Antibody design against tail protein X

The target is tail protein X from Anaerotignum, or possibly one domain of it. The site lies mostly on its strands, with a little helix and loop nearby, and mixes acidic side chains with hydrophobic and aromatic ones.

Target sequence: MKVEILGYEDYITAEGDTFDILAFKYYTNEKLSSYIIQANLDYVDTLIFEQGISLSIPILNMTEVPESLPPWRKGETS

The binder is an antibody Fv, starting from these chains: VH: QVQLVQSGAEVKKPGASVKVSCKASGYDFNHLFIHWVRQAPGQGLEWIGKINGYNGKTHFNQKFEDRATLTVDRSTSTVYMELSSLRSEDTAVYYCAKSSRTGFDYWGQGTTVTVSS VL: DIQMTQSPSSLSASVGDRVTITCRTSGNIGRALAWYQQKPGKAPKLLIYNANTLADAVPSRFSGSGSGTDYTLTISSLQPEDFATYYCQHKGRNSATFGGGTKVEIK

Co-folded model of the target and the binder:
């Protein structure tokens, strides 16, 4: 998977937010929370956010790296 | 619908300060960032900074960091922009704007600040 | 910081002309580029976001495109109401930058 940062969205936290919850909310993938952490290094030690904290949420472009097809399937379309 | 209504025109002398208000309605102010942008006569748009409407945290264009102050009054849903040590070059129309993923989608009507000796 | 260079700074064109305005960036900004229209005495109005997506109620004669560090706004058939100044904008993590503007005058 190739990930590119396209820009940033301003976000104000709700009580109980975590980096993992936000990664799931924005990317449907909590494993991408490192992108949010890297954009908000002042809060790297925050386990659970209180209401009202400013975060910058990266807008991600996620592209699959093309897989090689098995030899008998090479040349299939779509 | 989001509305941003700004205070009226100001005339100031060099060295003074100006404070412009921006009252927001039609949106939850506690989830709102307000940006400030200015435009000198015949010139382009210049971003000043932004403020978190809930807790008042700010970020500024480096050019303005030492002279600009943004504050918020949550009880009145109002943001204030103060610019100190005014110079004639600070003569401009000052806008507040709401940010979204689509850019700055709602703007105040603008406040003219004139700095003259 | 990302610098934004717009060209031309001004132009004159006739009703019905195709008009192209460019915005060049100092580094790759993805597609986080917006275009605004500003008429005299008015606040700017959002036209295009994400480089090529029209904002609501914007006429289809406006379009945006771009690759790398070069972005364009095109008006396919200029109308009298398109007299305005146009700005590109990039919004970064804790920053925003506008281009210098392009004034479009109708002959």
């Amino acid at each position: 998977m190739k990930v590119e940062i396209l820009g940033y969205e301003d976000y104000i936290t709700a009580e109980g937010d975590t980096f993992d919850i936000l990664a799931f909310k924005y990317y449907t993938n909590e494993k991408l929370s490192s992108y949010i952490i890297q954009a908000n290094l002042d809060y790297v030690d925050t386990l659970i956010f209180e209401q009202g904290i400013s975060l910058s949420i990266p807008i991600l472009n996620m592209t699959e790296v093309p897989e090689s097809l098995p030899p008998w399937r090479k040349g299939e379309t779509s | 619908q989001v509305q941003l209504v700004q205070s009226g025109a100001e005339v100031k002398k060099p060295g003074a300060s100006v404070k412009v208000s921006c009252k927001a309605s039609g949106y939850d102010f506690n989830h709102l960032f307000i940006h400030w942008v200015r435009q000198a006569p015949g010139q382009g748009l210049e971003w000043i900074g932004k403020i978190n409407g809930y807790n008042g945290k700010t970020h500024f264009n480096q050019k303005f960091e030492d002279r600009a102050t943004l504050t918020v009054d949550r009880s009145t849903s109002t943001v204030y922009m103060e610019l100190s040590s005014l110079r004639s070059e600070d003569t401009a129309v000052y806008y507040c704007a709401k940010s979204s993923r689509t850019g700055f989608d709602y703007w105040g009507q603008g406040t003219t600040v004139t700095v003259s000796s | 910081d990302i610098q934004m260079t717009q060209s031309p700074s001004s132009l004159s064109a006739s009703v019905g002309d195709r008009v192209t305005i460019t915005c060049r960036t100092s580094g790759n900004i993805g597609r986080a580029l917006a275009w605004y229209q500003q008429k005299p005495g008015k606040a700017p109005k959002l036209l295009i976001y994400n480089a090529n997506t029209l904002a609501d109620a914007v006429p289809s004669r406006f379009s945006g495109s771009g690759s790398g560090t070069d972005y364009t706004l095109t008006i396919s058939s200029l109308q009298p109401e398109d007299f305005a100044t146009y700005y590109c904008q990039h919004k970064g993590r804790n920053s925003a930058t506008f281009g210098g503007g392009t004034k479009v005058e109708i002959k």

Residues are numbered sequentially along each chain, and binder residues are marked heavy or light. Each round alters the parent sequence, meaning the best design so far, and is compared with it. All structures and binding effects here are computed, not observed.

Is the variant with heavy Phe33 to Tyr and heavy Asn52 to Gln worse at binding than the parent sequence?

Prediction: Yes, worse, so the parent sequence stays. In the parent, heavy Phe33 in CDR-H1 rests against target Asp10, Tyr11, Ile12 and Ser54. Heavy Asn52 in CDR-H2 lies against target Ile12 and hydrogen-bonds to Ser54 and the Gly52 backbone. The variant cannot be placed reliably, perhaps because an added hydroxyl or a longer amide disturbs this close fit.

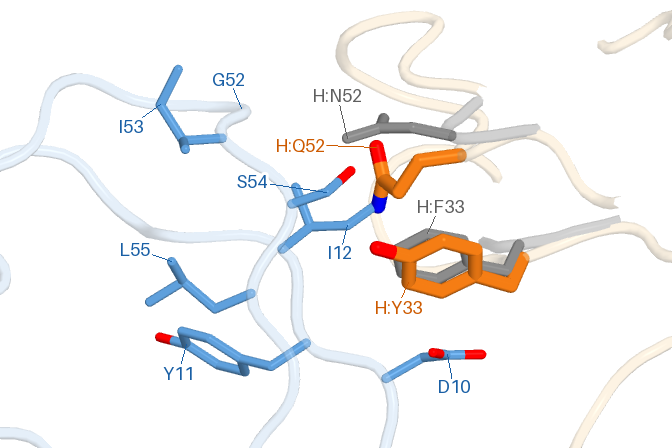
Heavy Phe33 to Tyr and heavy Asn52 to Gln are overlaid on the earlier pose near target Asp10, Ile12 and Ser54, with old side chains gray, new ones orange and target residues blue. In every panel, a dashed line is a polar contact in that particular model; the discussion ignores those that don't recur across predictions.

Do light Ile29 to Phe and light Arg93 to Lys reduce the binder's hold on the target?

Prediction: No, the hold is about the same, and neither is kept. Light Ile29 only grazes target Leu6, and Phe finds no lasting contact. Light Lys93 in CDR-L3 lies against target Tyr8 and Ser56 much as Arg did, while hydrogen bonding shifts from Ser56 to the Ala39 backbone. One long, basic side chain seems able to replace the other.

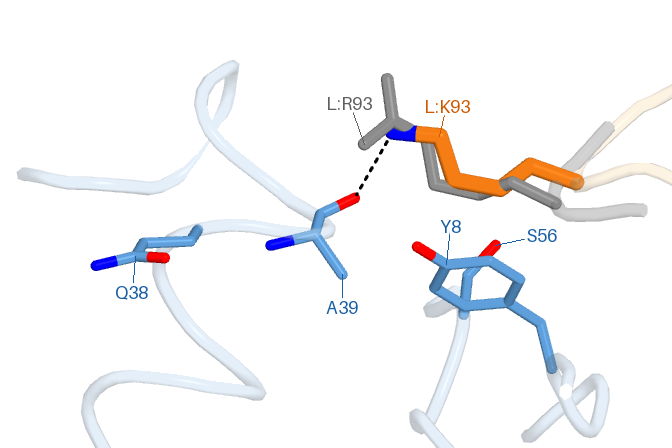
Light Arg93 to Lys is shown with target Tyr8, Ala39 and Ser56.

Are heavy Leu32 to Tyr and light Asn94 to Asp harmful or helpful to the complex?

Prediction: Harmful, and both are dropped. Heavy Leu32 only brushes target Ile12, as light Asn94 does target Ser56, yet the variant has no dependable pose. Such faint contacts do not explain the loss.

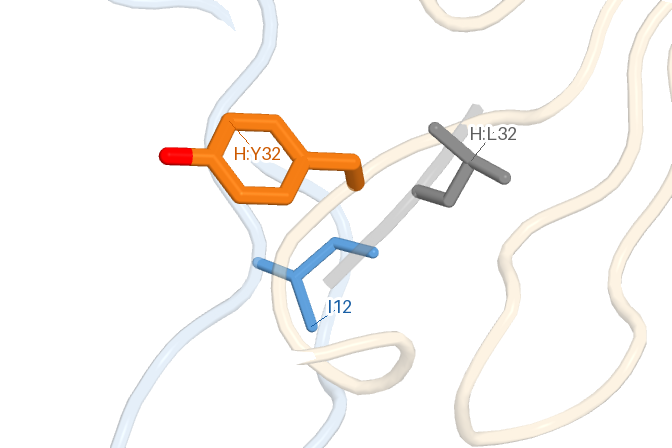
Heavy Leu32 to Tyr is shown with target Ile12.

What is the net effect on binding of heavy His31 to Arg with heavy Lys57 to Val?

Prediction: Essentially none, so the parent sequence stands. Heavy His31 skims target Ile12 and Gln51. Arg hydrogen-bonds to the Ile12 backbone but brings its positive charge near target Lys25, and these effects may cancel. Heavy Val57 gives up the marginal contacts that Lys had with target Tyr43 and Ser54.

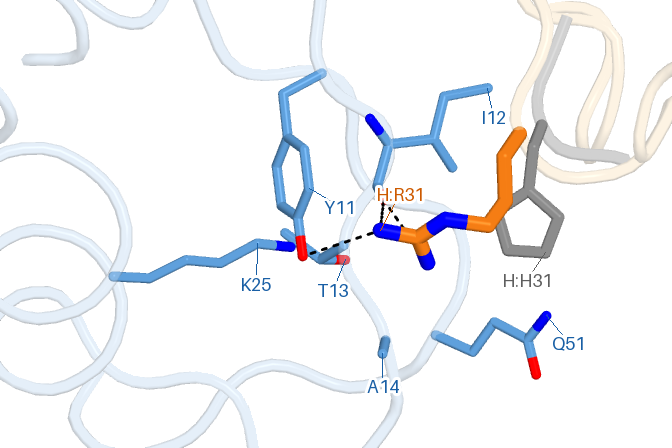
Heavy His31 to Arg is shown with target Ile12, Lys25 and Gln51.

With heavy Asn55 to Thr and heavy Arg101 to Phe, would the binder hold on more firmly?

Prediction: No, less firmly, and neither is retained. Heavy Asn55 hydrogen-bonds to the target Gly52 backbone, while heavy Arg101 in CDR-H3 leans on target Glu9 and Ile59. The variant yields no trustworthy pose. Thr may be too short for that bond, or Phe a poor neighbor for the acidic Glu9.

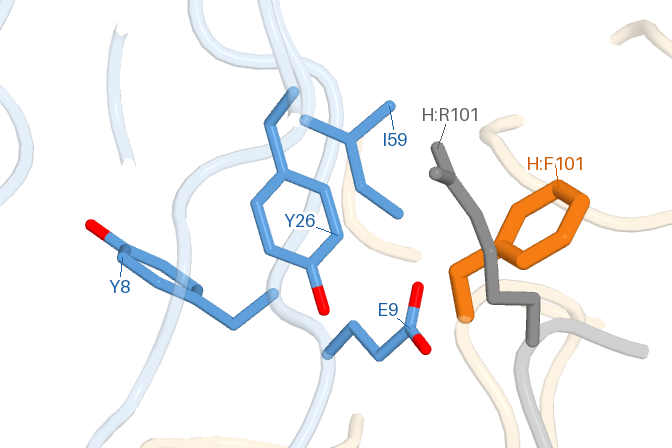
Heavy Arg101 to Phe is shown with target Glu9 and Ile59.

After heavy Tyr54 to Phe and heavy Lys57 to Asp, does the binder attach better than before?

Prediction: Yes, it attaches better, and this becomes the parent sequence. Heavy Phe54 covers target Gln51 and Gly52 just as Tyr did, so the hydroxyl appears dispensable. Heavy Asp57 grazes target Ser54 but no longer Tyr43. Elsewhere, light Arg93 gains a hydrogen bond to the target Ala39 backbone. The local contacts say little about why the pair helps.

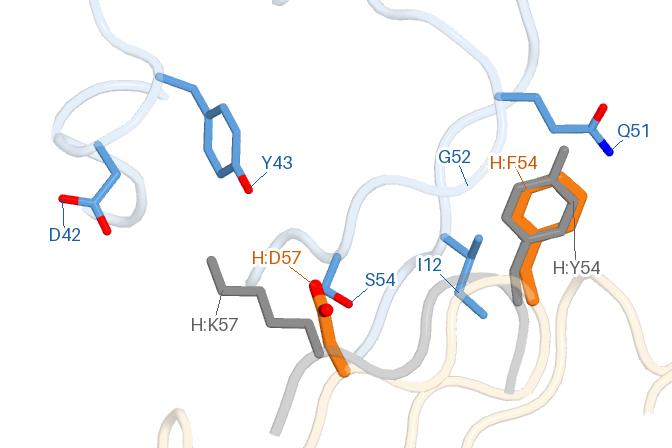
Heavy Tyr54 to Phe and heavy Lys57 to Asp are shown with target Tyr43, Gln51, Gly52 and Ser54.

Is the variant with heavy Ser100 to Pro and heavy Arg101 to Gly a worse binder than its parent?

Prediction: No, it is better, and both carry forward. Heavy Ser100 had no stable contact, and heavy Arg101 by now only skimmed target Tyr8, Glu9 and Ile59. Pro sits against Glu9, and Gly hydrogen-bonds to it through its own backbone. Heavy Ser99 also settles against target Asp10, and light Lys91 forms a salt bridge with Glu9. Rigid proline beside flexible glycine may shape CDR-H3 to fit this acidic stretch.

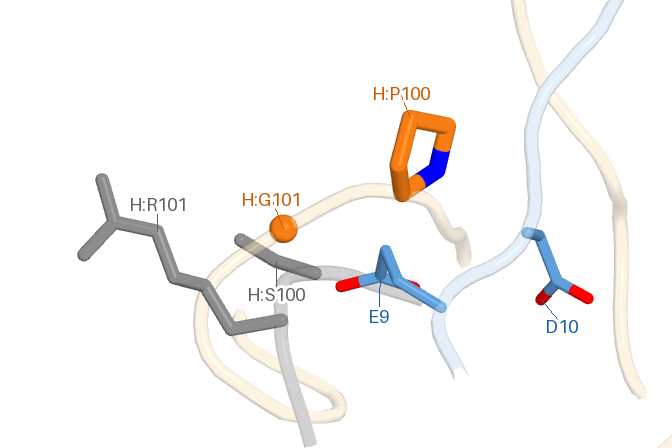
Heavy Ser100 to Pro and heavy Arg101 to Gly are shown near target Glu9 and Asp10, with the old binder overlaid on the new pose.

Do heavy Phe54 to Ile and light Gly30 to Asp loosen the hold on the target?

Prediction: Yes, greatly, and both are discarded. Heavy Ile54 keeps target Gly52 but trades Gln51 for Ile12. Light Gly30 only brushed target Ile5 and Leu6, whereas Asp presses on Leu6 and hydrogen-bonds to Asn61. The packing of heavy Ser99 and Pro100 and the light Lys91 bridge to target Glu9 all vanish, suggesting that new edge contacts come at the center's expense.

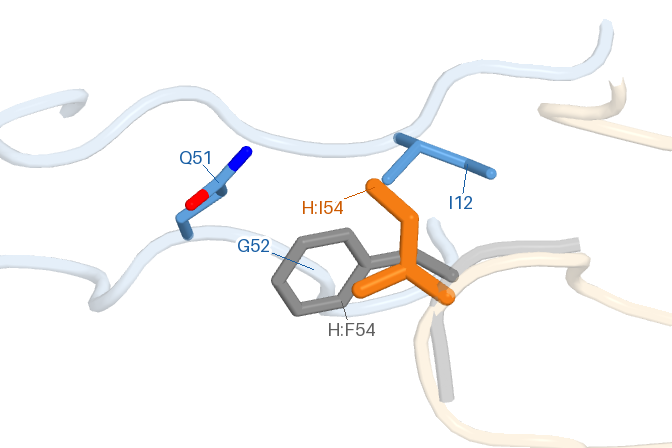
Heavy Phe54 to Ile is shown with target Ile12, Gln51 and Gly52.

Do heavy His31 to Glu and light Arg31 to Val harm or help the complex?

Prediction: They help, and both join the parent sequence. Heavy Glu31 still grazes target Ile12 but no longer Gln51, and light Val31 grazes target Leu6 as Arg did. Both substitutions make the binder's charge more negative, but the contacts leave the gain unexplained.

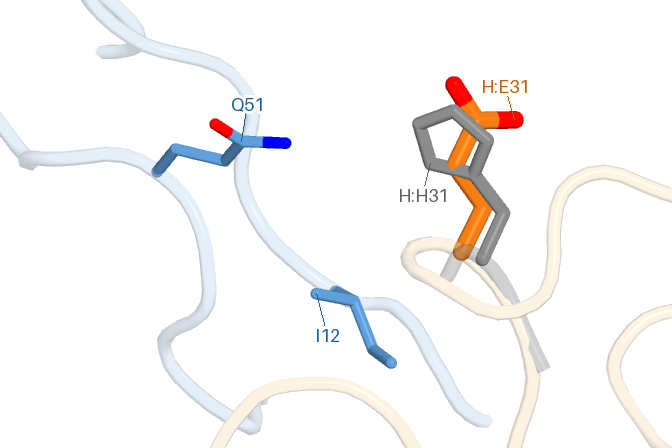
Heavy His31 to Glu is shown with target Ile12 and Gln51.

What is the net effect of altering the parent sequence by heavy Leu32 to Phe and heavy Phe33 to Trp?

Prediction: A net loss in binding, so neither stays. Heavy Phe32, like Leu, hardly reaches target Ile12. Heavy Trp33 keeps the packing on target Asp10, Ile12 and Ser54 and now hydrogen-bonds to the Tyr11 backbone. Heavy Asp57 and Thr102 gain contacts with target Ser54 and Ile59, respectively. However, heavy Ser99 stops packing against target Asp10, and light Asn94 loses a hydrogen bond to target Ser56. The larger rings may shift the fit.

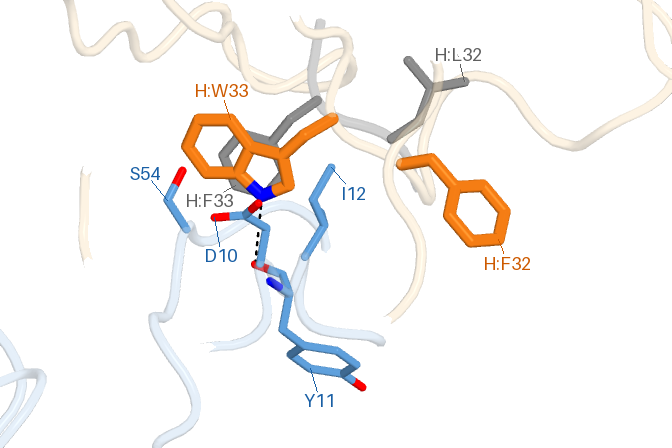
Heavy Leu32 to Phe and heavy Phe33 to Trp are shown with target Asp10, Tyr11, Ile12 and Ser54.

Would heavy Lys50 to Asp and heavy Phe54 to Tyr give a firmer hold?

Prediction: No, a far weaker one, and the parent sequence remains. Heavy Lys50 in CDR-H2 forms a salt bridge with target Asp10, whereas Asp sets negative against negative. Heavy Ser99 loses its packing there, and light Ala32 and His90 let go of target Leu6. Heavy Tyr54 keeps the contacts of Phe, so repulsion is the likelier cause.

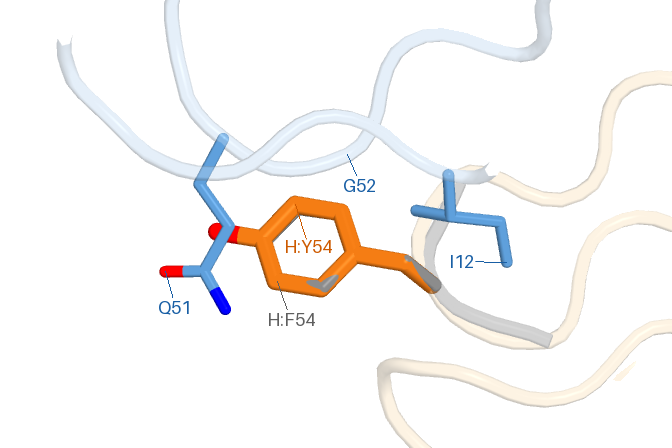
Heavy Phe54 to Tyr is shown with target Ile12, Gln51 and Gly52.

Does the binder attach better after heavy Leu32 to Val and heavy Asn52 to Tyr?

Prediction: No, much less well, and both are set aside. No reliable pose emerges. Heavy Leu32 had only a faint contact with target Ile12, but heavy Asn52 supplied hydrogen bonds to target Gly52 and Ser54. As with Gln earlier, a larger side chain may be unable to reproduce them.

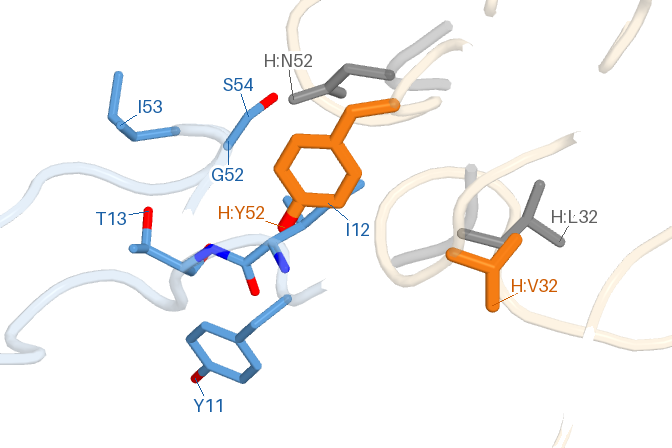
Heavy Leu32 to Val and heavy Asn52 to Tyr are overlaid on the earlier pose near target Ile12, Gly52 and Ser54.

Is binding worse with heavy Phe54 to Tyr and light Arg93 to Trp?

Prediction: No, it is better, giving a new parent sequence. Heavy Tyr54 again covers target Gln51 and Gly52. Light Trp93, like Arg, lies against target Tyr8 and Ala39 and hydrogen-bonds to the Ala39 backbone, though light Asn94 loses its bond to target Ser56. The broad indole may suit Tyr8, but this round cannot separate the two substitutions.

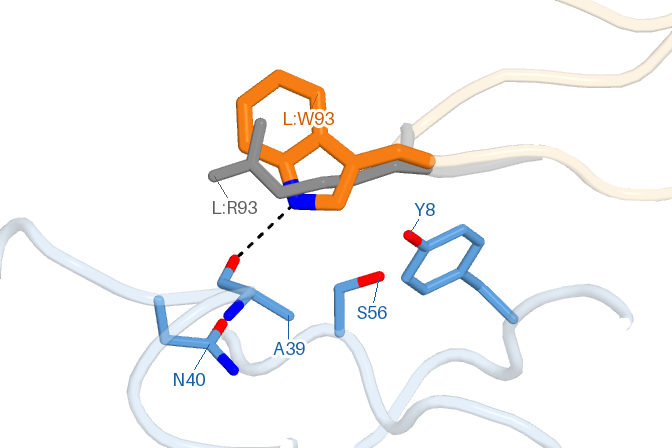
Light Arg93 to Trp is shown with target Tyr8, Ala39 and Ser56.

Do heavy Asn30 to Ser and heavy Lys50 to Asp weaken the hold?

Prediction: Yes, severely, and neither is adopted. The variant cannot be placed with confidence. Heavy Asn30 merely brushed target Ile12, so suspicion falls on removing the salt bridge from heavy Lys50 to target Asp10.

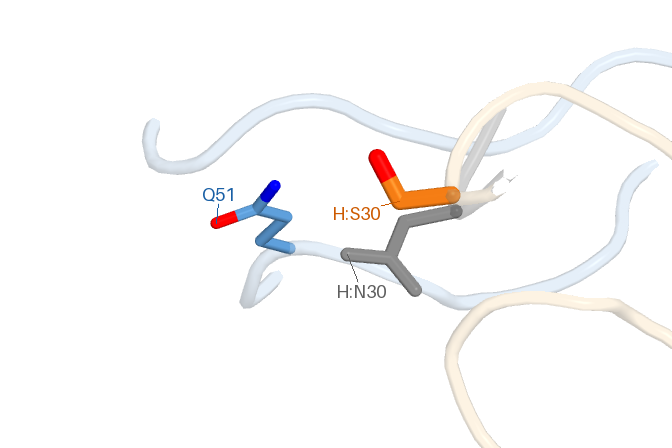
Heavy Asn30 to Ser is shown with target Gln51.

Is heavy Leu32 to Phe with heavy Lys50 to Asp harmful or helpful?

Prediction: Very harmful, so the parent sequence is unchanged. Heavy Phe32 grazes target Ile12 as Leu did, while heavy Asp50 replaces the bridge to target Asp10 with a like charge. Light Lys91 now bridges to Asp10, apparently without compensating, and heavy Ser99, heavy Pro100 and light Ala32 lose their packing.

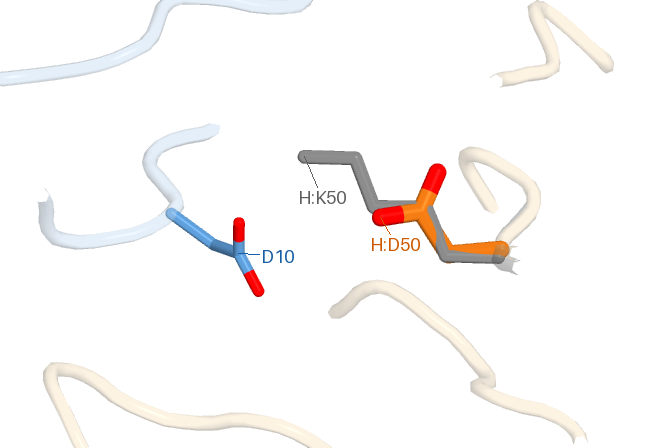
Heavy Lys50 to Asp is shown with target Asp10.

What is the net effect on binding of heavy Phe33 to Trp and light Asn94 to Arg?

Prediction: A large net loss, and both are dropped. Heavy Phe33 nestled against target Asp10, Tyr11, Ile12 and Ser54, and light Asn94 skimmed target Ser56. The variant has no convincing pose. Crowding by Trp would fit the earlier rounds, although Arg may contribute.

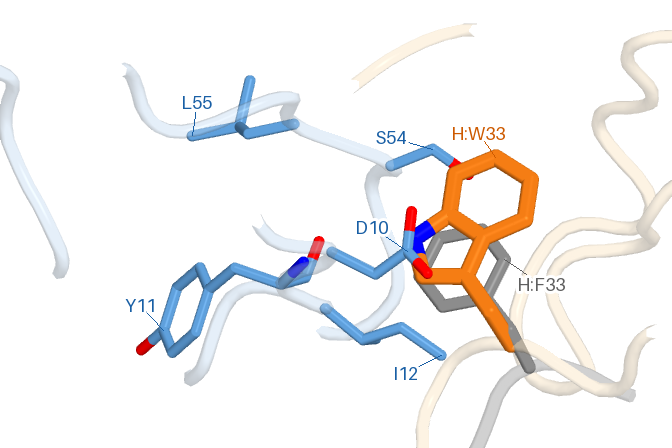
Heavy Phe33 to Trp is overlaid on the earlier pose near target Asp10, Tyr11, Ile12 and Ser54.

The best design overall is the parent sequence from round 13: VH: QVQLVQSGAEVKKPGASVKVSCKASGYDFNELFIHWVRQAPGQGLEWIGKINGYNGDTHFNQKFEDRATLTVDRSTSTVYMELSSLRSEDTAVYYCAKSPGTGFDYWGQGTTVTVSS VL: DIQMTQSPSSLSASVGDRVTITCRTSGNIGVALAWYQQKPGKAPKLLIYNANTLADAVPSRFSGSGSGTDYTLTISSLQPEDFATYYCQHKGWNSATFGGGTKVEIK

It is predicted to bind far better than the start, with a confidently modelled interface. Its new residues are heavy Glu31, Asp57, Pro100 and Gly101, and light Val31 and Trp93; heavy position 54 has returned to Tyr.

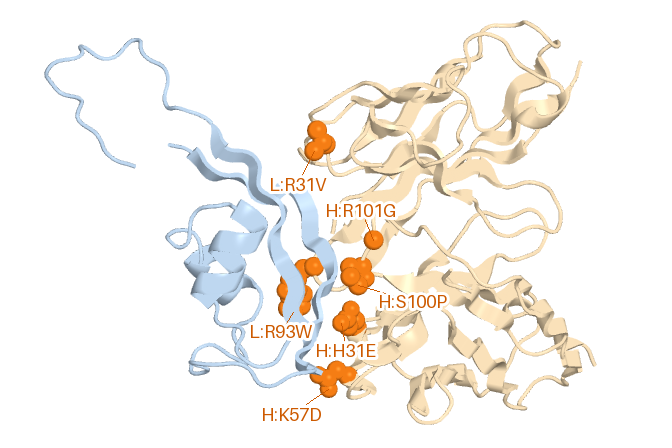
The final complex shows the target in pale blue, the binder in pale orange and side chains that differ from the start as orange spheres.

The predictions favor a binder that meets the target's acidic Glu9 and Asp10 with positive charges and hydrogen bonds. Heavy Lys50 bridges to Asp10, supported by heavy His35 and Ser99, while light Lys91 bridges to Glu9 beside the heavy Pro100 and Gly101 pair. They also favor Phe at heavy 33 over target Ile12, compact Asn at heavy 52 and 55 toward target Gly52, and an aromatic ring at heavy 54. On the light side, they favor Trp93 against target Tyr8 and Ala39, with light Asn28 reaching target Glu4 and light Ala32 and His90 holding target Leu6.

Above all, the predictions argue against Asp at heavy 50. They also discourage larger side chains at heavy 33 and 52 and replacements of heavy Leu32 or light Asn94, though each was tried only alongside another substitution.